# Shaping a minibinder for a LysR substrate-binding domain

The target is a LysR substrate-binding domain-containing protein from Actinomycetes, and the sequence shown may be just one domain of it. Its site combines a short stretch of helix, several strands and proline-rich loops. An 80-residue minibinder meets this surface with two helices. All structures and binding changes here are computed, and none has been checked by measurement.

Target sequence: MRPSNTRRATAACLGVLAADRDRLTIATFASGGRALLPPALSRFVADHPGVELTILEREPEDSLPLVREGRADLALAYHFDGPPPARPGDRSGLDWAPLISDPLRVVLPHANPHARRRSIHLAELAGERWVLGCMKTLDLLRHYADLAGFELRISCGATDYLFAQSLVGAGVGIALIPSIALTQADDLVAIPLEPPSPCRFIGIATSRRRRGPAQPYLDALRCLLMSATT

Starting binder: DDDDLDEYDLAILQNAIQQLDYFERHGEEIRRAGGFSRRQFRRRRRNLRSHARKVYDYFRGTRSPRFRRFERLFERVLRG

The two are predicted to dock like this:
Amino acid sequence: MRPSNTRRATAACLGVLAADRDRLTIATFASGGRALLPPALSRFVADHPGVELTILEREPEDSLPLVREGRADLALAYHFDGPPPARPGDRSGLDWAPLISDPLRVVLPHANPHARRRSIHLAELAGERWVLGCMKTLDLLRHYADLAGFELRISCGATDYLFAQSLVGAGVGIALIPSIALTQADDLVAIPLEPPSPCRFIGIATSRRRRGPAQPYLDALRCLLMSATT
Amino acid sequence: DDDDLDEYDLAILQNAIQQLDYFERHGEEIRRAGGFSRRQFRRRRRNLRSHARKVYDYFRGTRSPRFRRFERLFERVLRG
């Protein structure tokens, strides 16, 4: 009589959990990872509890190469003005799945004279002091200010949209903040810009050439992200 | 219809044409107010037109009624 099937079953389970876990590596930029990933990840973890997730915080200039090299399975990334970083048939080695457009808003303190506006032209803000929420947006903001005919007065070069909005609340200046990075602070107002207005274009990058064991999980997460954005 | 542009694609197209349209409507006024040379004006115009052409070329050949409206606009503006 065999006295212990429980011991063999237990060892097999531990072997599977410890040695053979499927893996998924995601690269993401900070504001997208904070705003867009958690609902999709909560559902993914519930559906795929055996998958080991690794999340890397990287800007697109770093995350896209990681995907091409197979060091990340997918990247949540963005581009500003212009076409996506990849299109069918090009030599990028990437597939790009559009996710959402992410208009930038002007964030002001409630005390600012423009705080009650429904929208505003950037030229109307020529006298304001600016807090940068991300150094990547400096050239973007300069481009739009130049188009509107004024030079920027920059008080702070923050690297974090949450920090920038705290500085706006403190009266240091105003900021240009992507819609998904807006806070819910009661002392701040976010106002749309009249055209021409900057926009961030968010999408999902995957390797065109690499199909590994993570592919079913990659596909599942992509669907969850796309369904969460409508 | 499966190839119709979504709101994401339309935003890219609108972004490009709005910048060029704004410059064509207001650029001389801004130049005079800001003291920019006519050489600087021509360079900015050329850069905006190049940007618009890159966006247009990315979407060219799309069989979308939405793109056809933009196509006519781009062709008119880029011919100048």
């Amino acid at each position: 009589m065999r006295p212990s099937n429980t011991r063999r079953a237990t060892a097999a389970c531990l072997g599977v959990l410890a040695a053979d876990r499927d893996r998924l590596t995601i690269a993401t930029f900070a504001s997208g990872g904070r705003a867009l990933l958690p609902p999709a990840l909560s559902r993914f973890v519930a559906d795929h509890p055996g998958v080991e997730l690794t999340i890397l915080e990287r800007e697109p200039e770093d995350s896209l190469p990681l995907v091409r090299e197979g060091r990340a399975d997918l990247a949540l990334a963005y581009h500003f003005d212009g076409p996506p970083p990849a299109r069918p048939g090009d030599r990028s080695g990437l597939d790009w799945a559009p996710l959402i457009s992410d208009p930038l808003r002007v964030v002001l303190p409630h005390a600012n004279p423009h705080a009650r506006r429904r929208s505003i032209h950037l030229a109307e803000l020529a006298g304001e002091r600016w807090v940068l929420g991300c150094m990547k947006t400096l050239d973007l903001l300069r481009h739009y200010a130049d188009l509107a005919g004024f030079e920027l007065r920059i008080s702070c070069g923050a690297t974090d949209y949450l920090f920038a909005q705290s500085l706006v609340g403190a009266g240091v200046g105003i900021a240009l903040i992507p819609s998904i990075a807006l806070t819910q602070a009661d002392d701040l107002v976010a106002i749309p810009l009249e055209p021409p207005s900057p926009c961030r274009f968010i999408g999902i990058a995957t390797s065109r050439r690499r199909r590994g064991p993570a592919q079913p999980y990659l596909d599942a997460l992509r669907c969850l992200l796309m369904s969460a954005t409508t | 219809d499966d190839d119709d542009l979504d709101e994401y694609d339309l935003a890219i197209l609108q972004n490009a044409i709005q910048q060029l349209d704004y410059f064509e409507r207001h650029g001389e006024e801004i130049r005079r107010a800001g003291g920019f040379s006519r050489r600087q004006f021509r360079r900015r115009r050329r850069n905006l037109r190049s940007h618009a052409r890159k966006v247009y070329d990315y979407f060219r050949g799309t069989r979308s009624p939405r793109f056809r409206r933009f196509e006519r606009l781009f062709e008119r503006v880029l011919r100048g």

Each round applies a set of swaps to the reference, the best design so far, which is initially the starting binder. Swaps always refer to binder positions.

## Round 1: Q18L/Y22W/R44T

Think of Q18L/Y22W/R44T as a large downgrade to predicted binding. In the reference, binder Gln18 rests on target Pro195 and Pro196, Tyr22 lies against target Leu147 and Pro196, and Arg44 forms a salt bridge with target Asp146. Threonine cannot keep that bridge, but the variant has no reliable placement on the target, so the cause remains open.

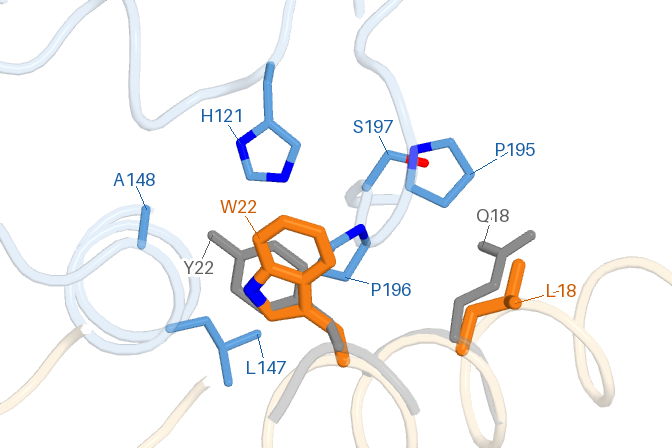
Y22W and Q18L near target Leu147, Pro195 and Pro196, with old side chains gray, new ones orange and target residues blue. Here and below, any dashes link polar atoms that lie close in one sampled model; the description keeps to bonds found in a majority of the models.

## Round 2: Y22R/F36T

The computed binding call for Y22R/F36T is a loss. Binder Arg22 keeps its contact with target Pro196 but trades the ring's packing on Leu147 for a hydrogen bond to that residue's backbone. On the binder's second helix, Thr36 gives up phenylalanine's faint contact with target Asp146. Reduced nonpolar contact at either position could be responsible.

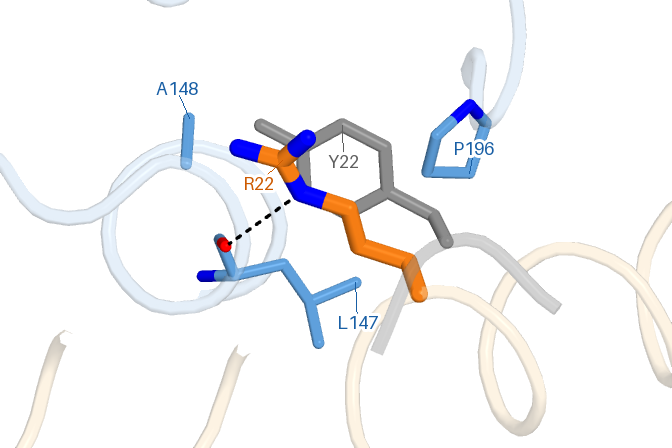
Y22R beside target Leu147, Ala148 and Pro196.

## Round 3: I12Y/Q19R

Judged against the reference, the I12Y/Q19R variant's predicted hold is far looser. Binder Ile12 normally nestles among target His79, Pro84 and Phe201, while Gln19 hydrogen-bonds to target Asp81, His143 and Tyr144. Both replacements are larger and may crowd the interface, though no trustworthy pose emerges to show it.

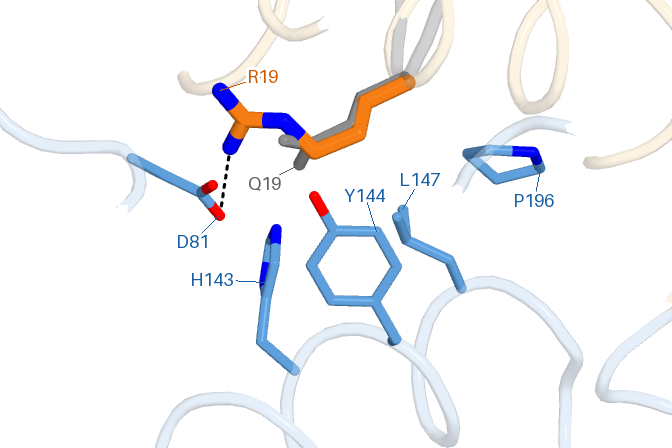
Q19R among target Asp81, His143, Tyr144 and Leu147.

## Round 4: N15H/Q18M

Between the reference and N15H/Q18M, the better predicted binder is the reference, by a wide margin. Binder Asn15 hydrogen-bonds to target Asp81, Tyr144 and the Ser197 backbone, a geometry that a histidine ring may struggle to copy. Met18 also removes a polar group beside the target's prolines. With the variant's position uncertain, neither swap can be singled out.

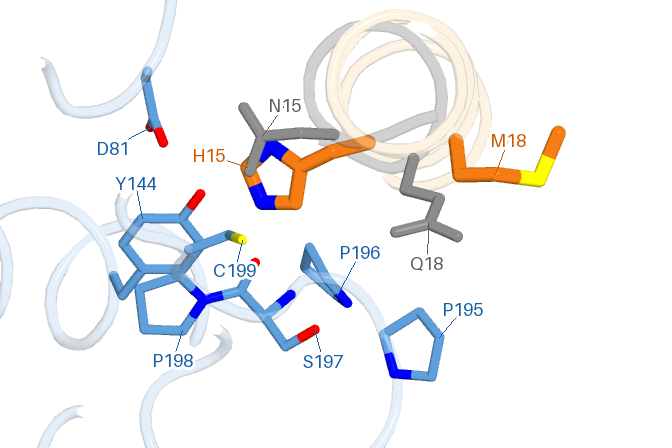
N15H and Q18M, with the variant laid onto the earlier pose, near target Asp81, Tyr144, Pro196 and Ser197.

## Round 5: Y8F/Q18E/Q19L

According to the model, Y8F/Q18E/Q19L leaves binding about the same. Lacking a hydroxyl, binder Phe8 loses the hydrogen bonds to target His79 and Trp96, but it lies against Pro98, Leu99 and Ile100. Binder Leu19 replaces its polar network with packing on target Tyr144 and Pro196, and Glu18 keeps glutamine's proline contacts. Nonpolar contact may offset the missing bonds. A tie leaves the reference in place.

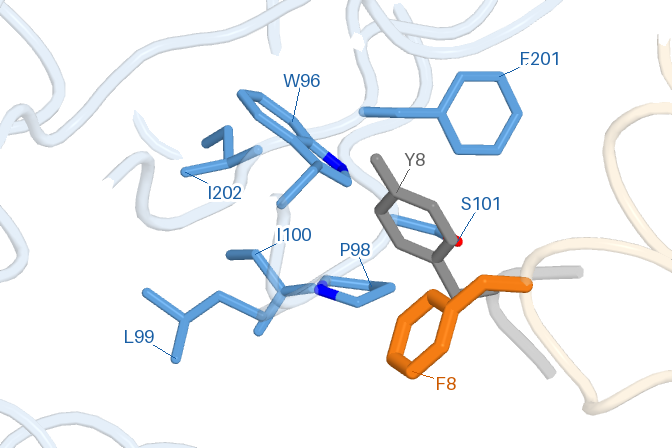
Y8F near target Trp96, Pro98, Leu99 and Ile100.

## Round 6: Y22E/Y58R

Frankly, Y22E/Y58R looks like a step backward in predicted binding. Binder Glu22 retains its packing and adds a hydrogen bond to target His121. On the second helix, Arg58 loses tyrosine's contact with target Pro84 and its bond to the Ala86 backbone. It also brings a positive charge close to target Arg87, so repulsion is a plausible contributor.

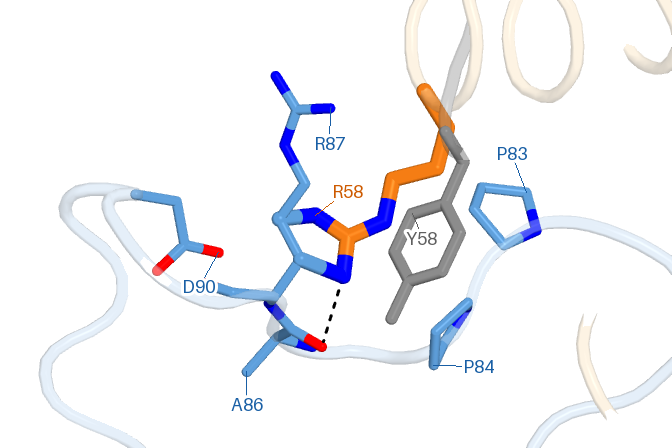
Y58R beside target Pro83, Pro84, Ala86 and Arg87.

## Round 7: Y22W/K54D

Think of Y22W/K54D as neutral for predicted binding. Binder Trp22 covers target Leu147 and Pro196 as tyrosine does and adds a bond to the Leu147 backbone. Binder Asp54 settles against target Pro83, which lysine only grazes. Tryptophan can evidently be accommodated, suggesting that it does not by itself explain round 1.

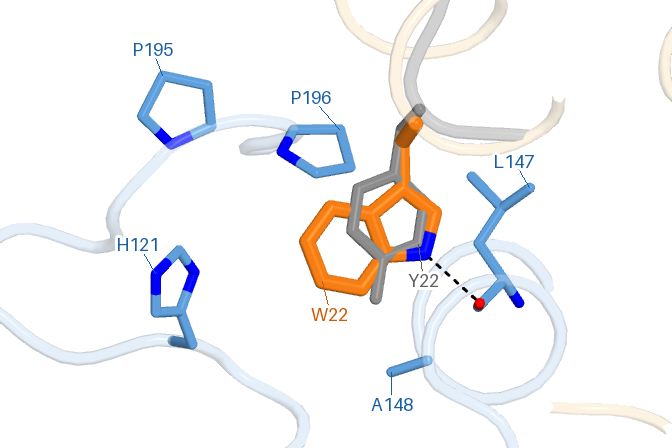
Y22W against target Leu147 and Pro196.

## Round 8: I12L/Y22E/H51G

For I12L/Y22E/H51G, the computed call is a heavy loss. Binder Leu12 still meets target Pro84 and Phe201 but misses His79, and Glu22 keeps target Pro196 but leaves Leu147. Binder Gly51 abandons histidine's contact with target Asp81, and glycine also tends to destabilize helices. The interface thins in three places, and the losses may add up.

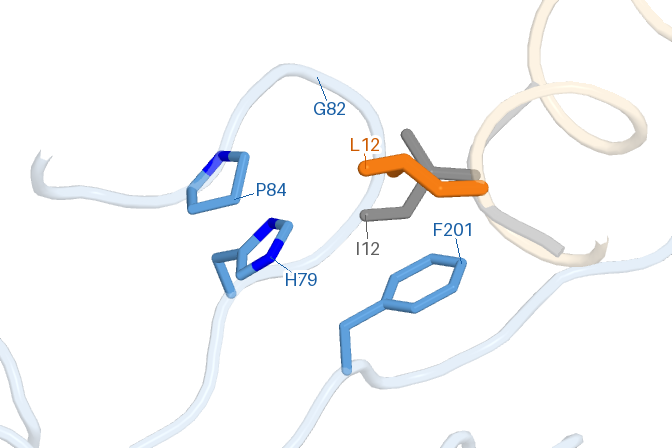
I12L among target His79, Pro84 and Phe201.

## Round 9: Y8F/I12T/L48F

Compared with the reference, Y8F/I12T/L48F has a modelled hold that is neither firmer nor looser. Binder Phe8 repeats its round 5 arrangement, while the smaller Thr12 exchanges isoleucine's partners for target Gly82. On the second helix, Phe48 reaches target His143 and Leu147, which leucine scarcely meets. This added packing may compensate for losses elsewhere.

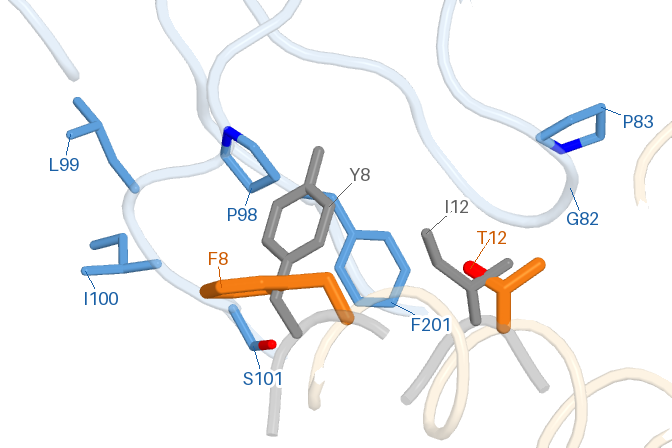
Y8F and I12T near target Gly82, Pro98, Ile100 and Phe201.

## Round 10: Q19K/F23A/L48R

Of the reference and Q19K/F23A/L48R, the reference is predicted to bind much better. Binder Lys19 gains a salt bridge with target Asp81 and keeps the bond to His143, but loses that to Tyr144. Binder Ala23 largely withdraws from target Leu147, and Arg48 only brushes it. A new salt bridge guarantees little: burying charge and uncovering a leucine may cost more than it returns.

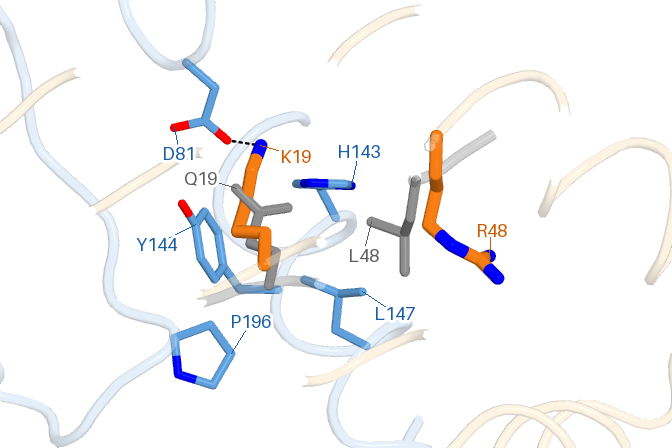
Q19K and L48R near target Asp81, His143, Tyr144 and Leu147.

## Round 11: I30H/R44K

In the model, I30H/R44K leaves binding essentially unaffected. Binder His30, at the rim, turns faint contacts into packing on target Ala148 and Gly149 and a bond to the Leu147 backbone. Binder Lys44 preserves the salt bridge with target Asp146 but loses arginine's packing there. The extra rim contacts bring no net benefit.

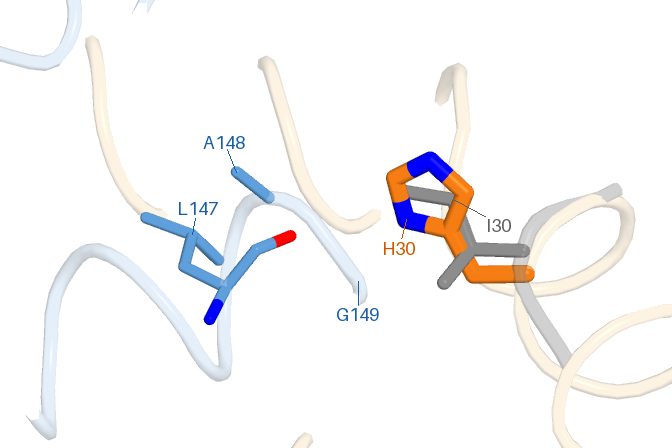
I30H beside target Leu147, Ala148 and Gly149.

## Round 12: I12R/Q19D

The I12R/Q19D mutant looks like a long step backward in computed binding. It finds no dependable pose, so any explanation rests on the old contacts. Binder Arg12 would put a charge into isoleucine's largely nonpolar niche, and Asp19 would face the like-charged target Asp81, to which glutamine hydrogen-bonds.

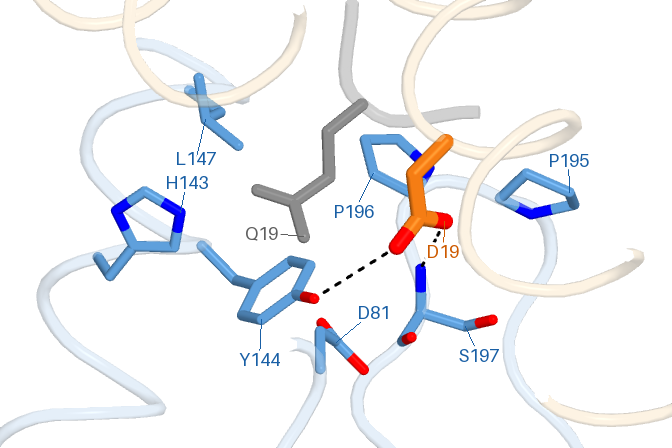
Q19D near target Asp81, His143 and Tyr144.

## Round 13: K54I/D57G

Regard K54I/D57G as a neutral change in predicted binding. Binder Ile54 makes fuller contact with target Pro83 than lysine does, and Gly57, like the aspartate before it, hardly meets target Arg87. Together with round 7, this suggests that position 54 accepts quite different side chains.

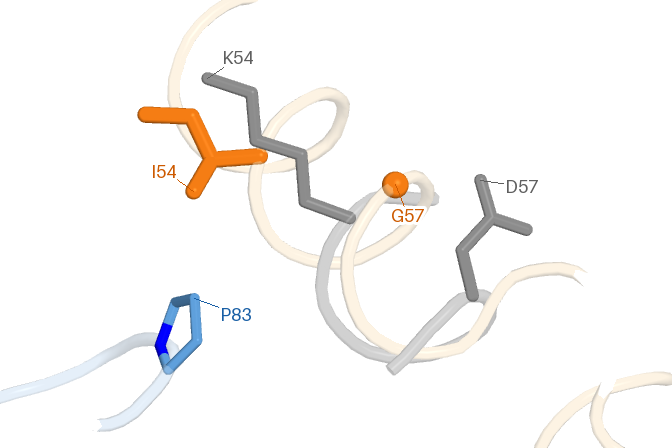
K54I beside target Pro83.

## Round 14: Q18E/A33G/G34N

The computed call for Q18E/A33G/G34N is a gain. Binder Glu18 lies on target Pro195 and Pro196 just as glutamine does. In the binder's loop, Gly33 stays clear of the target, while Asn34 adds a hydrogen bond to the backbone of target Gly149. That bond or an altered loop shape may help, but no swap is tested alone. All three carry forward into the new reference.

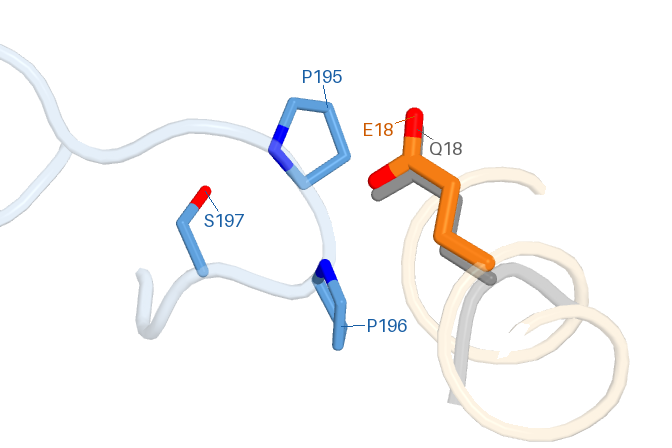
Q18E beside target Pro195, Pro196 and Ser197.

## Round 15: D9H/R44T

Judged against the new reference, D9H/R44T has a firmer predicted hold. Binder His9 lightly touches target Pro84 and Pro98, where aspartate has no lasting contact. Binder Thr44 surrenders arginine's salt bridges with target Asp146 and Glu151 and rests on Leu147 instead. Binder Tyr8 and Ile12 regain contacts with target Ile202 and Pro84, respectively, although Asn34 loses its new bond.

Better nonpolar seating may outweigh the lost charge pairs. R44T also appears in round 1, a reminder that a swap cannot be judged from one combination. Both swaps join the reference.

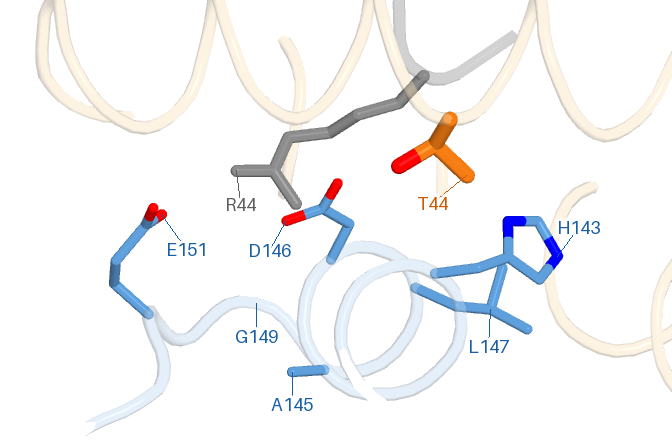
R44T near target Asp146, Leu147 and Glu151.

## Round 16: I12V/E29R/F59Y

Between I12V/E29R/F59Y and the reference, the predictions strongly favor the reference. Binder Val12 retains target Phe201 but loses His79, Gly82 and Pro84. Binder Arg29 remains away from the target, and Tyr59 just grazes target Pro84. The shortened side chain at position 12 is the most visible suspect, though the other swaps could affect the binder's fold.

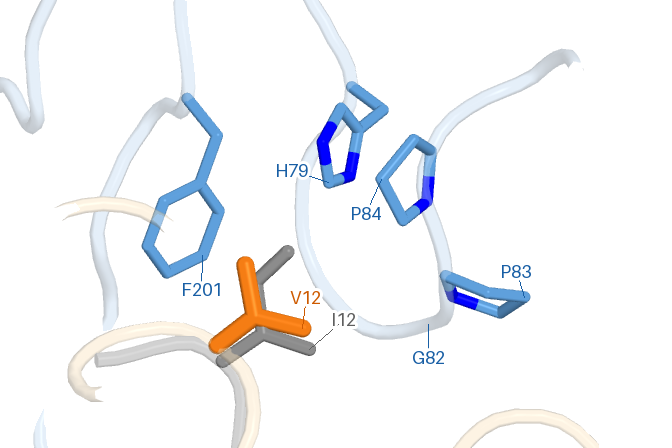
I12V among target His79, Gly82, Pro84 and Phe201.

## Round 17: I12V/F36W

According to the model, I12V/F36W decreases binding. Binder Val12 again keeps only target Phe201, and Trp36 lies on target Asp146, whereas phenylalanine lies on Glu151. Two setbacks with the same missing contacts point toward valine, but size is probably not the whole story, since the similarly small threonine is tolerated in round 9.

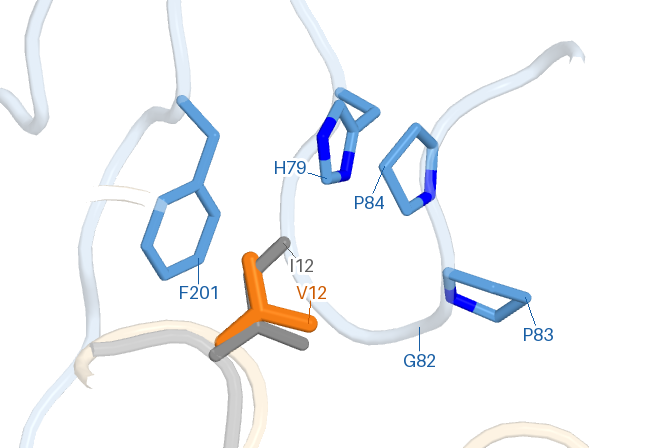
I12V near target His79, Pro84 and Phe201.

## Round 18: A11G/Y22R

On balance, A11G/Y22R looks like a wash for predicted binding. Binder Gly11 loses most of alanine's contact with target Phe201. Binder Arg22 leaves target His121 but bonds to the Leu147 backbone and, unlike in round 2, packs against both Leu147 and Pro196. Its long aliphatic stem can apparently stand in for a ring in this setting.

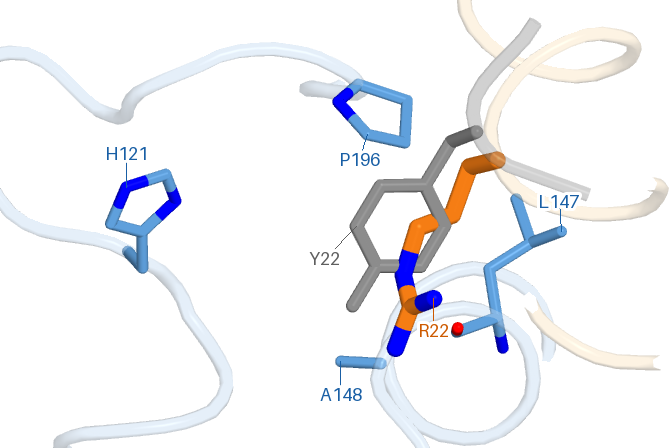
Y22R near target His121, Leu147 and Pro196.

## What the target wants

The best design comes from round 15. It carries D9H/Q18E/A33G/G34N/R44T and is predicted to bind better than the start, with a confidently modelled interface.

Final binder: DDDDLDEYHLAILQNAIEQLDYFERHGEEIRRGNGFSRRQFRRTRRNLRSHARKVYDYFRGTRSPRFRRFERLFERVLRG

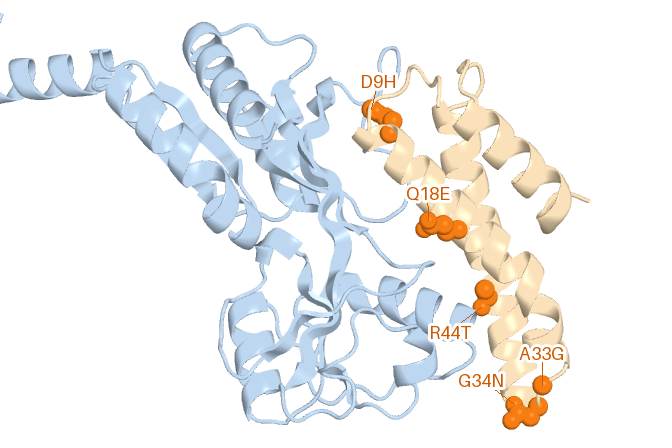
The final complex, with the target pale blue, the binder pale orange and side chains that differ from the start as orange spheres.

The predictions favor a first helix that combines packing with neutral hydrogen bonding. Binder position 8 suits an aromatic ring against target Pro98 and Ile100, with the hydroxyl optional. Position 12 is best served by isoleucine, spanning target His79, Gly82, Pro84 and Phe201. Binder Asn15 and Gln19 supply amides to target Asp81 and Tyr144, although leucine is tolerated at 19. Position 18 accepts glutamine or glutamate beside target Pro195 and Pro196.

Target Leu147 appears to want cover, which binder Tyr22, Phe23 and Thr44 provide; tryptophan and sometimes arginine also serve at 22. On the second helix, Arg43 pairs with target Asp146, so position 44 needs no charge in this design. Binder His51 rests on target Asp81, and Tyr58 lies along target Pro83, Pro84 and Arg87.

Because swaps come in groups, the warnings are inferences. The predictions disfavor variants with charge at binder position 19, bulky residues, leucine or valine at 12, histidine at 15, nonpolar residues at 18 or glutamate at 22. They also argue against trimming Phe23 or His51, and against placing a positive charge at 58, next to target Arg87.